# Designing an antibody against a GIY-YIG nuclease

An arginine on a helix of the target meets both antibody chains at once, amid polar side chains and beside a loop near the target's C-terminus. The target is a GIY-YIG nuclease family protein from a Candidatus Saccharibacteria bacterium, possibly a single domain of it. Nothing here was tested at the bench: structures and outcomes alike are computed.

Target sequence: MALSTKTNLGNHQFTGPHRDASSLPALSGVYIITRLVNNQHEIIDVGESSNIAQRIPSHDRMNQWERVANDGFHVWTLLANATQRMLIEQAHRLAYNPVCGER

Starting antibody Fv: VH: QVQLVQSGSEVKKPGASVTVSCKASGYIFTDYLIHWVRQAPGQGLEWIGWIFPYDGNTNYGQKFEDRVSMTRETSISTAYMELRSLRSDDTAVYYCLTEDLRSTKDENYWGQGTLVTVSS VL: DIQMTQSPSTLSASVGDRVTITCRASQTVLFFLAWYQQKPGKAPNILIYKASNLINGVPARFSGGGSGTEFTLTISGLQPDDFATYYCQQSSGSAWTFGQGTKVEIK

Computed backbone of the complex, before any changes:
Amino acid sequence: MALSTKTNLGNHQFTGPHRDASSLPALSGVYIITRLVNNQHEIIDVGESSNIAQRIPSHDRMNQWERVANDGFHVWTLLANATQRMLIEQAHRLAYNPVCGER
Amino acid sequence: QVQLVQSGSEVKKPGASVTVSCKASGYIFTDYLIHWVRQAPGQGLEWIGWIFPYDGNTNYGQKFEDRVSMTRETSISTAYMELRSLRSDDTAVYYCLTEDLRSTKDENYWGQGTLVTVSS
Amino acid sequence: DIQMTQSPSTLSASVGDRVTITCRASQTVLFFLAWYQQKPGKAPNILIYKASNLINGVPARFSGGGSGTEFTLTISGLQPDDFATYYCQQSSGSAWTFGQGTKVEIK
């Protein structure tokens, strides 16, 4: 079980890493999925939801995150309202071109 | 149109190695995992492993870990599976197939299969 | 490894019959379960993904159900083209596992 901390991912300060669904906020925001490559987090997916805690455990790409993140994946969250979460998600997806999810 | 074209059939003796190739077209080669699956005559499907052409990372079934190597050449959109120390029970049709990481739909595309026969 | 067990192993049926094939997982695979059809001498074709979603172009007589550890494939109104071997496959983790297969034969 990893303790939640804050770190910068892109131009925003995200909370994480979350390895346990119980630590995810039941709130509106952006989530970033990472894997470890040479002890560095690599972004593998980005998304947004009105309820992150509900979205992540039922995510239809979770098996693909498990597949490409050999030692497990990490979740990072940023709380944001509906308009902001969509814009932030699009900006991060464009900037990082993650290996999972739509281009 | 996604297409996977595999190399031709092989006849090998026990103890030899075989390499099966899988050439992809019709999609971005680095977007999809390539899985390898085999089927012995009259038997079911057996998963061997996958390679991610994006970074070359692999995961092999425990049964195959010591004998299989999967590689790729991105410049020609081709994946390779080498199986070493062949035994007669390795006789099977070997398939490559895709997994699309960019979509929530799990459509996949299979190569035509490569028969590998291992006999004395 | 997650074991996938299909039942029955062989099924005899007539055109027009409703048939059901069951697939059980040794631990939960959530909804990450696919069904494949294979005819002799051909590669398998995926029919259903994520337990219940029909692949585009697959006839509506095919349906899938279940979650967790128990899943079904149902063919409503069996057609001559449906006599084949069917496999379930879990994709919930890093490794895949196939069921042993169910052969559907003409009665």
């Amino acid at each position: 079980m990893a303790l939640s901390t804050k770190t910068n991912l892109g131009n925003h300060q995200f909370t994480g890493p979350h390895r346990d669904a119980s630590s995810l906020p039941a709130l509106s925001g952006v989530y970033i999925i990472t894997r470890l490559v040479n002890n560095q987090h690599e972004i593998i997916d980005v998304g947004e939801s009105s309820n992150i805690a509900q979205r992540i455990p039922s995510h239809d790409r979770m098996n693909q995150w498990e597949r490409v993140a050999n030692d497990g994946f990490h979740v990072w969250t940023l709380l944001a309202n509906a308009t902001q979460r969509m814009l932030i998600e699009q900006a991060h997806r464009l900037a990082y071109n993650p290996v999972c999810g739509e281009r | 149109q996604v297409q996977l074209v595999q190399s031709g059939s092989e006849v090998k003796k026990p103890g030899a190695s075989v390499t099966v190739s899988c050439k992809a077209s019709g999609y971005i080669f680095t977007d999809y995992l390539i899985h390898w699956v085999r089927q012995a005559p009259g038997q079911g499907l057996e998963w061997i492993g996958w390679i991610f052409p994006y970074d070359g990372n692999t995961n092999y079934g425990q049964k195959f870990e010591d004998r299989v190597s999967m590689t790729r050449e991105t410049s020609i959109s081709t994946a390779y599976m080498e199986l070493r120390s062949l035994r007669s029970d390795d006789t099977a049709v070997y398939y490559c197939l895709t997994e699309d990481l960019r979509s929530t739909k799990d459509e996949n595309y299979w190569g035509q299969g490569t028969l590998v026969t291992v006999s004395s | 490894d997650i074991q996938m067990t299909q039942s029955p192993s062989t099924l005899s049926a007539s055109v027009g019959d409703r048939v059901t094939i069951t697939c059980r997982a040794s631990q939960t695979v959530l909804f990450f379960l696919a069904w494949y059809q294979q005819k002799p001498g051909k590669a398998p074709n995926i029919l259903i993904y994520k337990a219940s979603n029909l692949i585009n172009g697959v006839p509506a007589r095919f349906s899938g159900g279940g979650s967790g550890t128990e899943f079904t494939l149902t063919i409503s109104g069996l057609q001559p083209d449906d006599f084949a071997t069917y496999y379930c496959q879990q994709s919930s983790g890093s490794a895949w596992t196939f069921g042993q297969g169910t052969k559907v034969e003409i009665k």

That arginine is Arg67. Antibody residues carry HC or LC, for heavy or light chain, and are numbered sequentially along each; unlabelled residues belong to the target. Each round edits the baseline, the best design so far.

## Round 1

HC Tyr54 rests on Val99. HC Arg102 lies against Val99, Gly101 and Arg103 and hydrogen-bonds to that loop's backbone, close to the like charges of Arg93 and Arg103. What do HC Y54K and HC R102Q do?

The pair is predicted to destabilize the complex, so the baseline stays. HC Lys54 still reaches Val99 and HC Gln102 bonds to Arg103, but the backbone bonds vanish and HC Phe52 leaves Val68. Losing hold of the loop may outweigh any relief from repulsion.

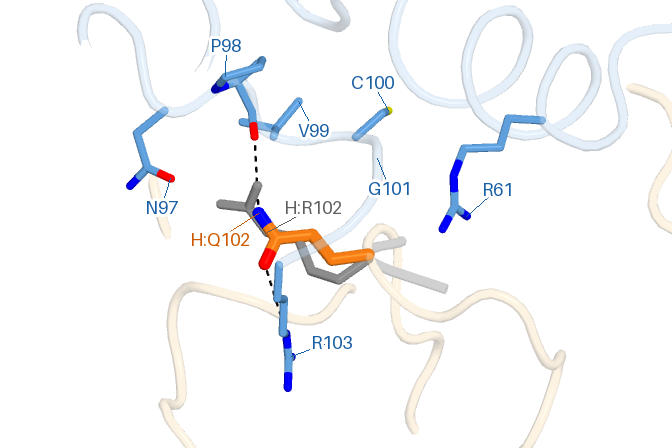
HC R102Q near Pro98, Val99, Gly101 and Arg103, with the old side chain gray, the new one orange and target residues blue. Here and below, any dashes link polar atoms that lie close in one sampled model; the text counts only contacts that most of the models share.

## Round 2

HC Tyr54 covers Val99, while LC Ser92 only grazes Asn63 and Glu66. How do HC Y54D and LC S92N fare?

They rank far lower and are dropped. No reliable binding arrangement emerges. A small carboxylate seems a poor partner for valine's nonpolar surface, though either edit could be responsible.

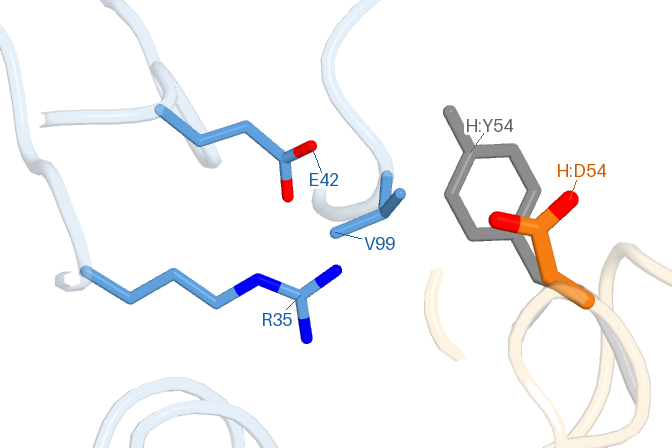
HC Y54D near Arg35, Glu42 and Val99.

## Round 3

HC Leu33 presses against Arg67. What happens when HC L33V shortens it?

The edit is predicted to be damaging, and leucine stays. Valine still touches Arg67, HC His35 and LC Ser94 gain contacts with it, and HC Ser103 bonds to Gln64. However, HC Glu99 loses its hydrogen bond to Gln64. Leucine's reach may keep this cluster better arranged.

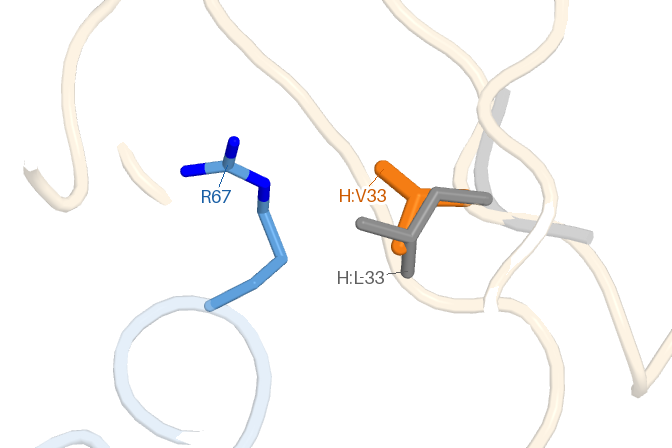
HC L33V beside Arg67.

## Round 4

HC Asp100 makes a backbone hydrogen bond to Gln64, and HC Arg102 holds the loop around Gly101. What follows from HC D100N with HC R102H?

Together they are predicted to stabilize the complex, and both enter the baseline. HC Asn100 keeps the bond to Gln64. HC His102 bonds to the backbone of Val99 and Gly101 and nestles against Val99, Cys100 and Arg103, while HC Thr104 slips off Asp60. Mostly neutral histidine plausibly eases repulsion while holding the loop, as glutamine did not, but neither edit is tested alone.

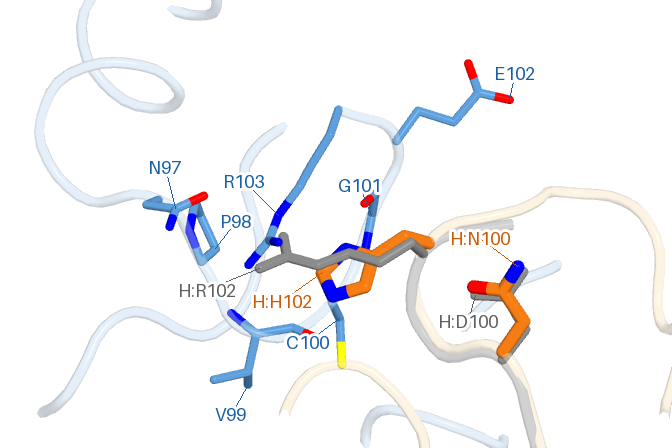
HC R102H and HC D100N, with the target loop from Asn97 to Arg103.

## Round 5

LC Leu30 brushes Pro57 and Met62, and LC Phe32 lies on Asp60 and Asn63. Where do LC L30I and LC F32M lead?

The design ranks far lower, leaving the baseline unchanged. Its placement on the target is uncertain. Flexible methionine may fail to replace a flat ring, and isoleucine's branching could also disturb the antibody loop.

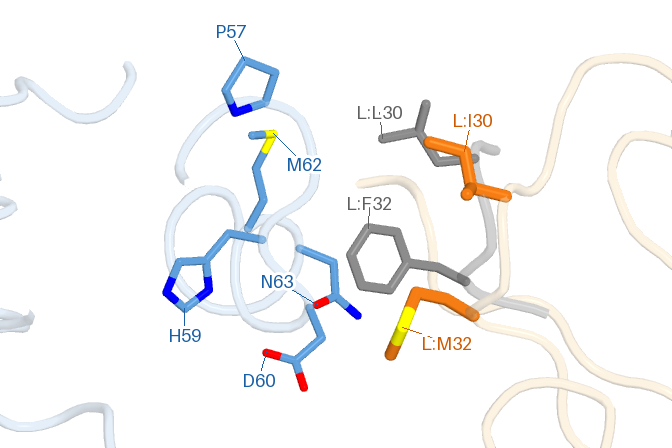
LC F32M and LC L30I near Pro57, Asp60, Met62 and Asn63.

## Round 6

HC Asn100 and LC Gly93 form backbone hydrogen bonds with Gln64 and Arg67, respectively. What is the effect of HC N100V plus LC G93S?

The combination is predicted to be severely damaging and is discarded. No dependable pose remains to inspect. Side chains influence backbone shape, so adding a branched valine or removing a glycine could misalign these bonds.

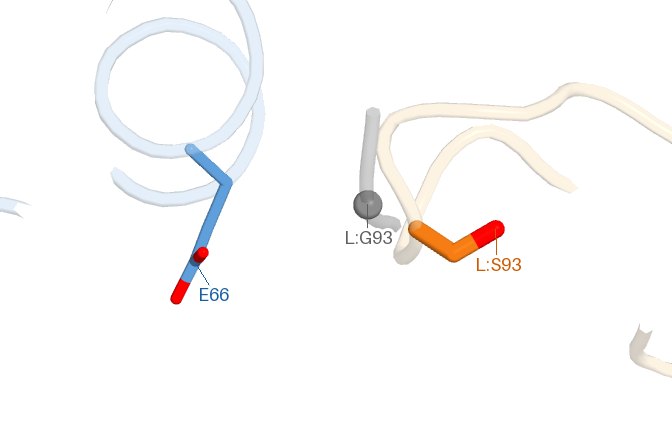
LC G93S near Glu66, with the variant laid onto the earlier design's pose.

## Round 7

HC Glu99 hydrogen-bonds to Gln64 and forms a salt bridge with Arg67; LC Leu30 skims Pro57 and Met62. How does HC E99Y perform alongside LC L30I?

A large destabilization is predicted, and neither is kept. The model cannot place the antibody with confidence. Removing Arg67's countercharge is the likelier cause, though this pair cannot establish that.

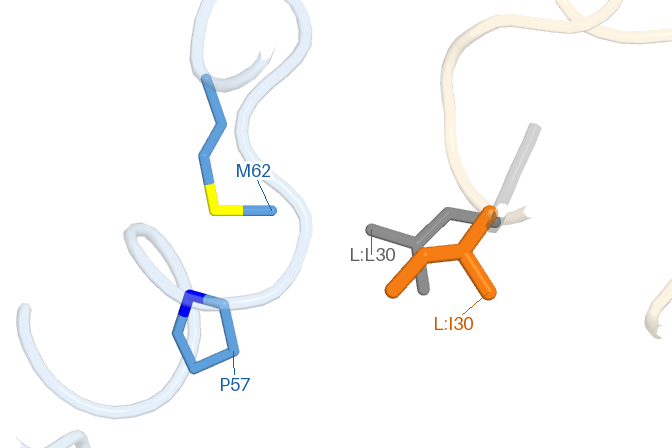
LC L30I near Pro57 and Met62, superimposed on the earlier design's pose.

## Round 8

LC Phe32 contacts Asp60 and Asn63, while LC Lys50 leans on Asp60 and bonds to its backbone. What comes of LC F32L and LC K50N?

This variant ranks far below the baseline and is set aside. It has no trustworthy pose. Losing both a ring and a long, positive side chain may leave the acidic Asp60 poorly supported.

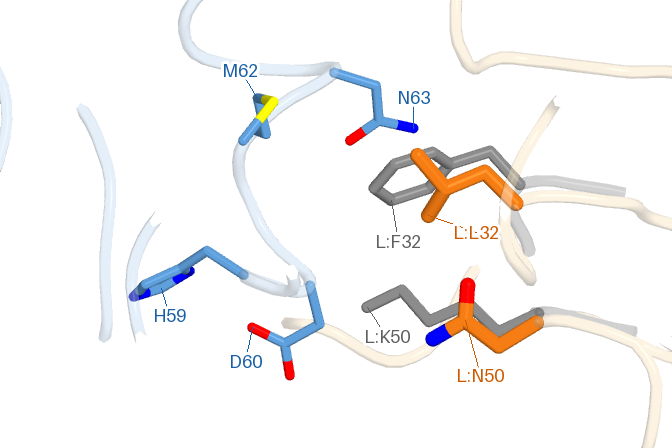
LC F32L and LC K50N near His59, Asp60, Met62 and Asn63.

## Round 9

LC Leu30 lightly touches Pro57 and Met62, and LC Phe32 spans Asp60 and Asn63. What if LC L30I accompanies LC F32R?

They are predicted to destabilize the complex greatly, so the baseline holds. LC Arg32 settles on Asn63 and Gln64 without pairing with Asp60, and LC Ile30 grazes Asn63. LC Phe31 and LC Ser92 find new contacts, but LC Lys50 releases Asp60 and LC Ser91 loses its backbone bond to Asn63. The light chain appears to shift out of register.

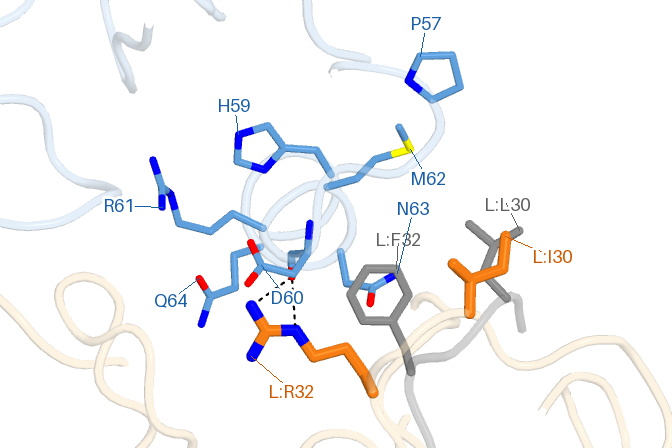
LC F32R and LC L30I near Asp60, Met62, Asn63 and Gln64.

## Round 10

HC Asn57 has only a faint contact with Arg35. What does the longer, charged side chain of HC N57R do?

It is predicted to be tolerated, ranking about level, and is not adopted. The arginine bonds to the Val68 backbone and lies against Asn70, and HC His102 picks up Gly101. Repulsion from nearby Arg35 may cancel these gains.

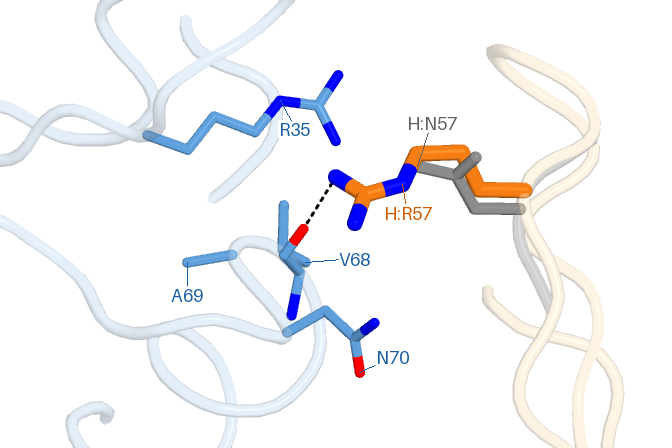
HC N57R near Arg35, Val68 and Asn70.

## Round 11

HC Thr104 now rests on Glu102, and LC Phe32 on Asp60 and Asn63. How do HC T104S and LC F32I compare?

They rank much lower and go no further. HC Ser104 has no lasting contact, LC Ile32 hardly reaches Asn63, and LC Gly93 loses its bond to Arg67. A new bond from HC Tyr54 to Glu42 apparently cannot offset the thinner packing.

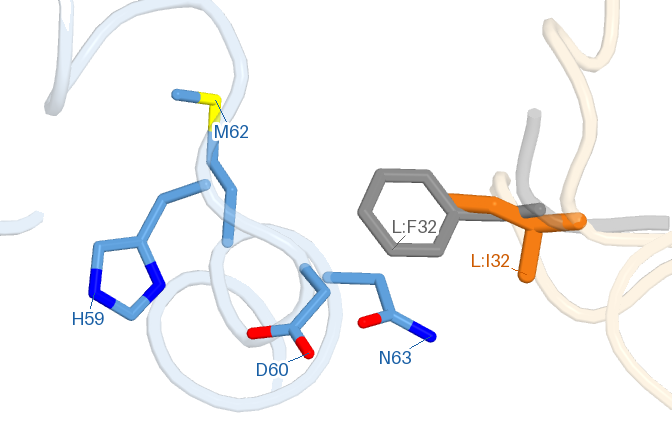
LC F32I near Asp60, Met62 and Asn63.

## Round 12

LC Phe32 sits against Asp60 and Asn63, and LC Ser94 against Arg67. What results from LC F32Y with LC S94D?

The ranking is essentially unchanged, and so is the baseline. LC Tyr32 stays on Asn63 and bonds to the His59 backbone. LC Asp94 makes no stable contact, and the bond from LC Gly93 to Arg67 disappears. A ring seems to suit LC position 32, although opposing effects could be cancelling here.

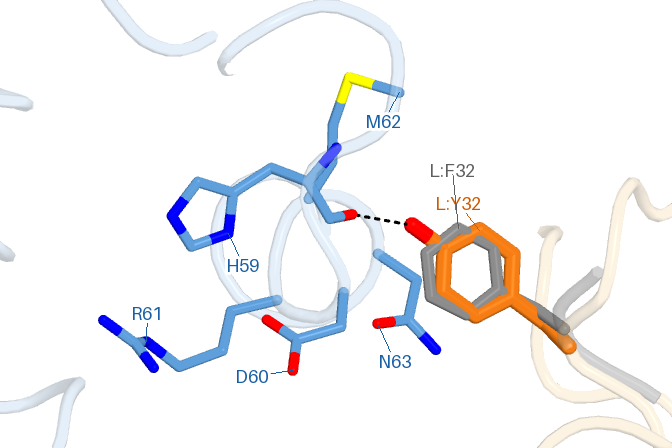
LC F32Y near His59, Asp60 and Asn63.

## Round 13

HC Leu101 lies on Gln64 and pairs backbone to backbone with Gly101. What does the similarly sized but polar HC L101N do?

This single edit is predicted to be highly damaging, and leucine remains. No convincing pose is found. Leucine probably fills a sheltered space between helix and loop, where an amide would shed water without finding good partners.

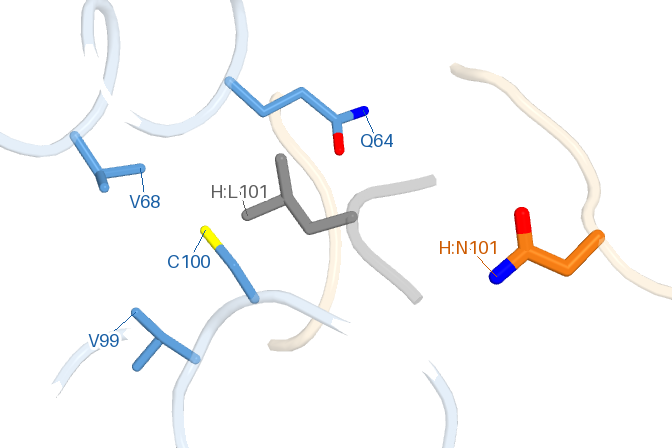
HC L101N near Gln64, Val68, Val99 and Cys100, overlaid on the earlier design's pose.

## Round 14

HC Tyr32 has no persistent target contact, and LC Leu30 just brushes Pro57 and Met62. What do HC Y32H and LC L30K bring?

They are predicted to be advantageous, and both join the baseline. HC His32 stays clear of the target, while LC Lys30 grazes the same residues as leucine. The contacts explain neither the gain nor which edit supplies it.

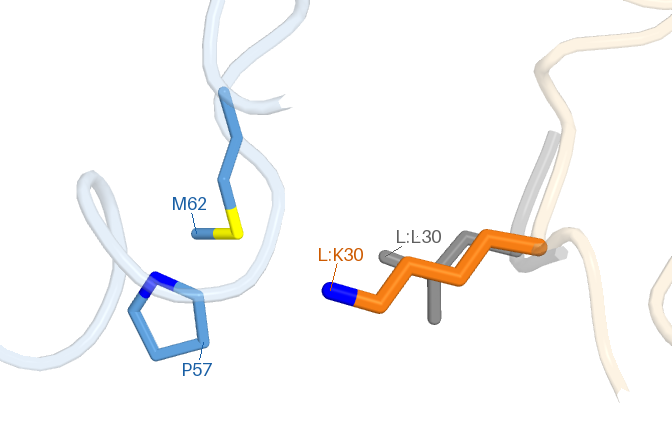
LC L30K near Pro57 and Met62.

## Round 15

HC Glu99 still bonds to Gln64 and pairs with Arg67. What does HC E99Y do by itself?

It ranks far lower, so glutamate is retained. Again the pose is unreliable. This edit is sufficient for a large predicted loss, so round 7 says little about LC L30I. Tyrosine probably crowds the site while leaving Arg67's charge unanswered.

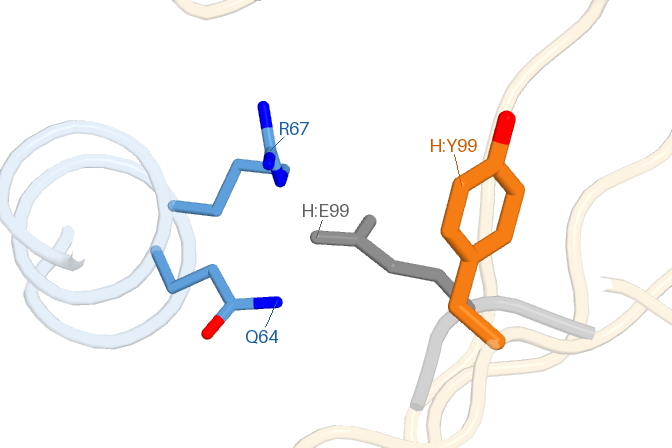
HC E99Y near Gln64 and Arg67, placed onto the earlier design's pose.

## Round 16

LC Ala95 makes no regular contact with the target. How does LC A95R fare?

The design ranks higher and becomes the baseline. The arginine also stays off the target, but HC Asn59 gains a hydrogen bond to Asn70, HC Glu99 closes against Arg67, and HC Leu101 reaches Val68. The benefit looks indirect, perhaps from how the antibody's loops settle together.

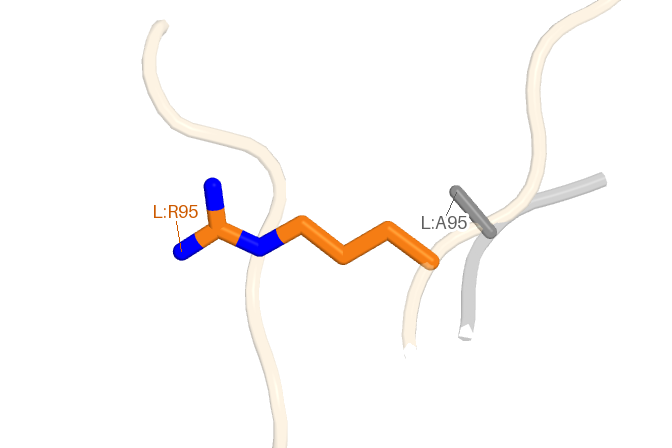
LC A95R, with no target residue close enough to draw.

## Round 17

HC Trp50 lies against Arg67. What happens when HC W50E exchanges its ring for a negative charge?

The edit is predicted to destabilize the complex sharply, and tryptophan stays. HC Glu50 touches Arg67 and forms a salt bridge, and HC Thr58 bonds to Asn70. Yet HC Leu33 and HC Glu99 no longer pack against Arg67, and HC Thr104 moves from Asp60 to Glu102. Tryptophan's broad face, suited to cation–π attraction, seems worth more than another countercharge.

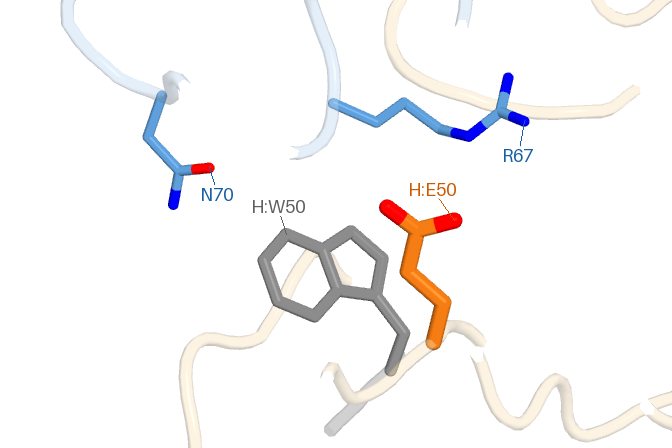
HC W50E near Arg67 and Asn70.

## What the target wants

The best design comes from round 16 and ranks far higher than the start, with a confidently modelled interface. It carries HC Y32H, HC D100N, HC R102H, LC L30K and LC A95R.

Final antibody Fv: VH: QVQLVQSGSEVKKPGASVTVSCKASGYIFTDHLIHWVRQAPGQGLEWIGWIFPYDGNTNYGQKFEDRVSMTRETSISTAYMELRSLRSDDTAVYYCLTENLHSTKDENYWGQGTLVTVSS VL: DIQMTQSPSTLSASVGDRVTITCRASQTVKFFLAWYQQKPGKAPNILIYKASNLINGVPARFSGGGSGTEFTLTISGLQPDDFATYYCQQSSGSRWTFGQGTKVEIK

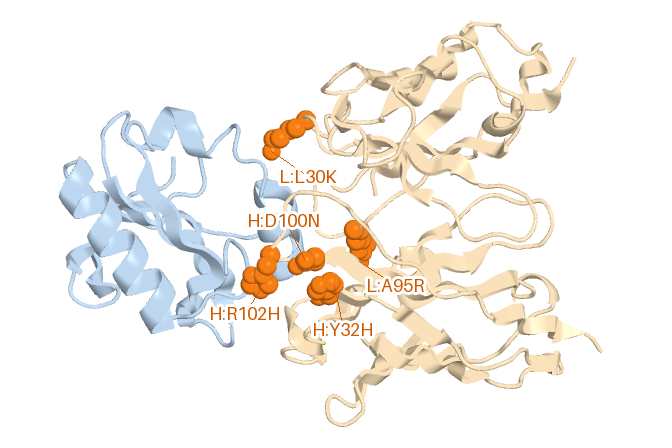
The final complex, with the target pale blue, the antibody pale orange and side chains that differ from the start as orange spheres.

Around Arg67, the predictions favor an aromatic face at HC Trp50, a full-length aliphatic side chain at HC Leu33 and a carboxylate at HC Glu99. Beside Gln64 and Val68, they favor the hydrophobic HC Leu101. Single edits support each of these choices.

Paired edits give less certain guidance. The loop from Val99 to Arg103 appears to prefer HC His102, which bonds to its backbone without a full positive charge, and a ring at HC Tyr54. The stretch from Asp60 to Asn63 seems to want phenylalanine or tyrosine at LC position 32, supported by LC Lys50. HC Asn100 and LC Gly93 supply backbone bonds that look worth preserving.

The predictions discourage shrinking these packing residues, making HC Leu101 polar, or trading an aromatic ring for a charge, even a complementary one. They also favor exploring the margins, where edits with little or no target contact can raise the ranking.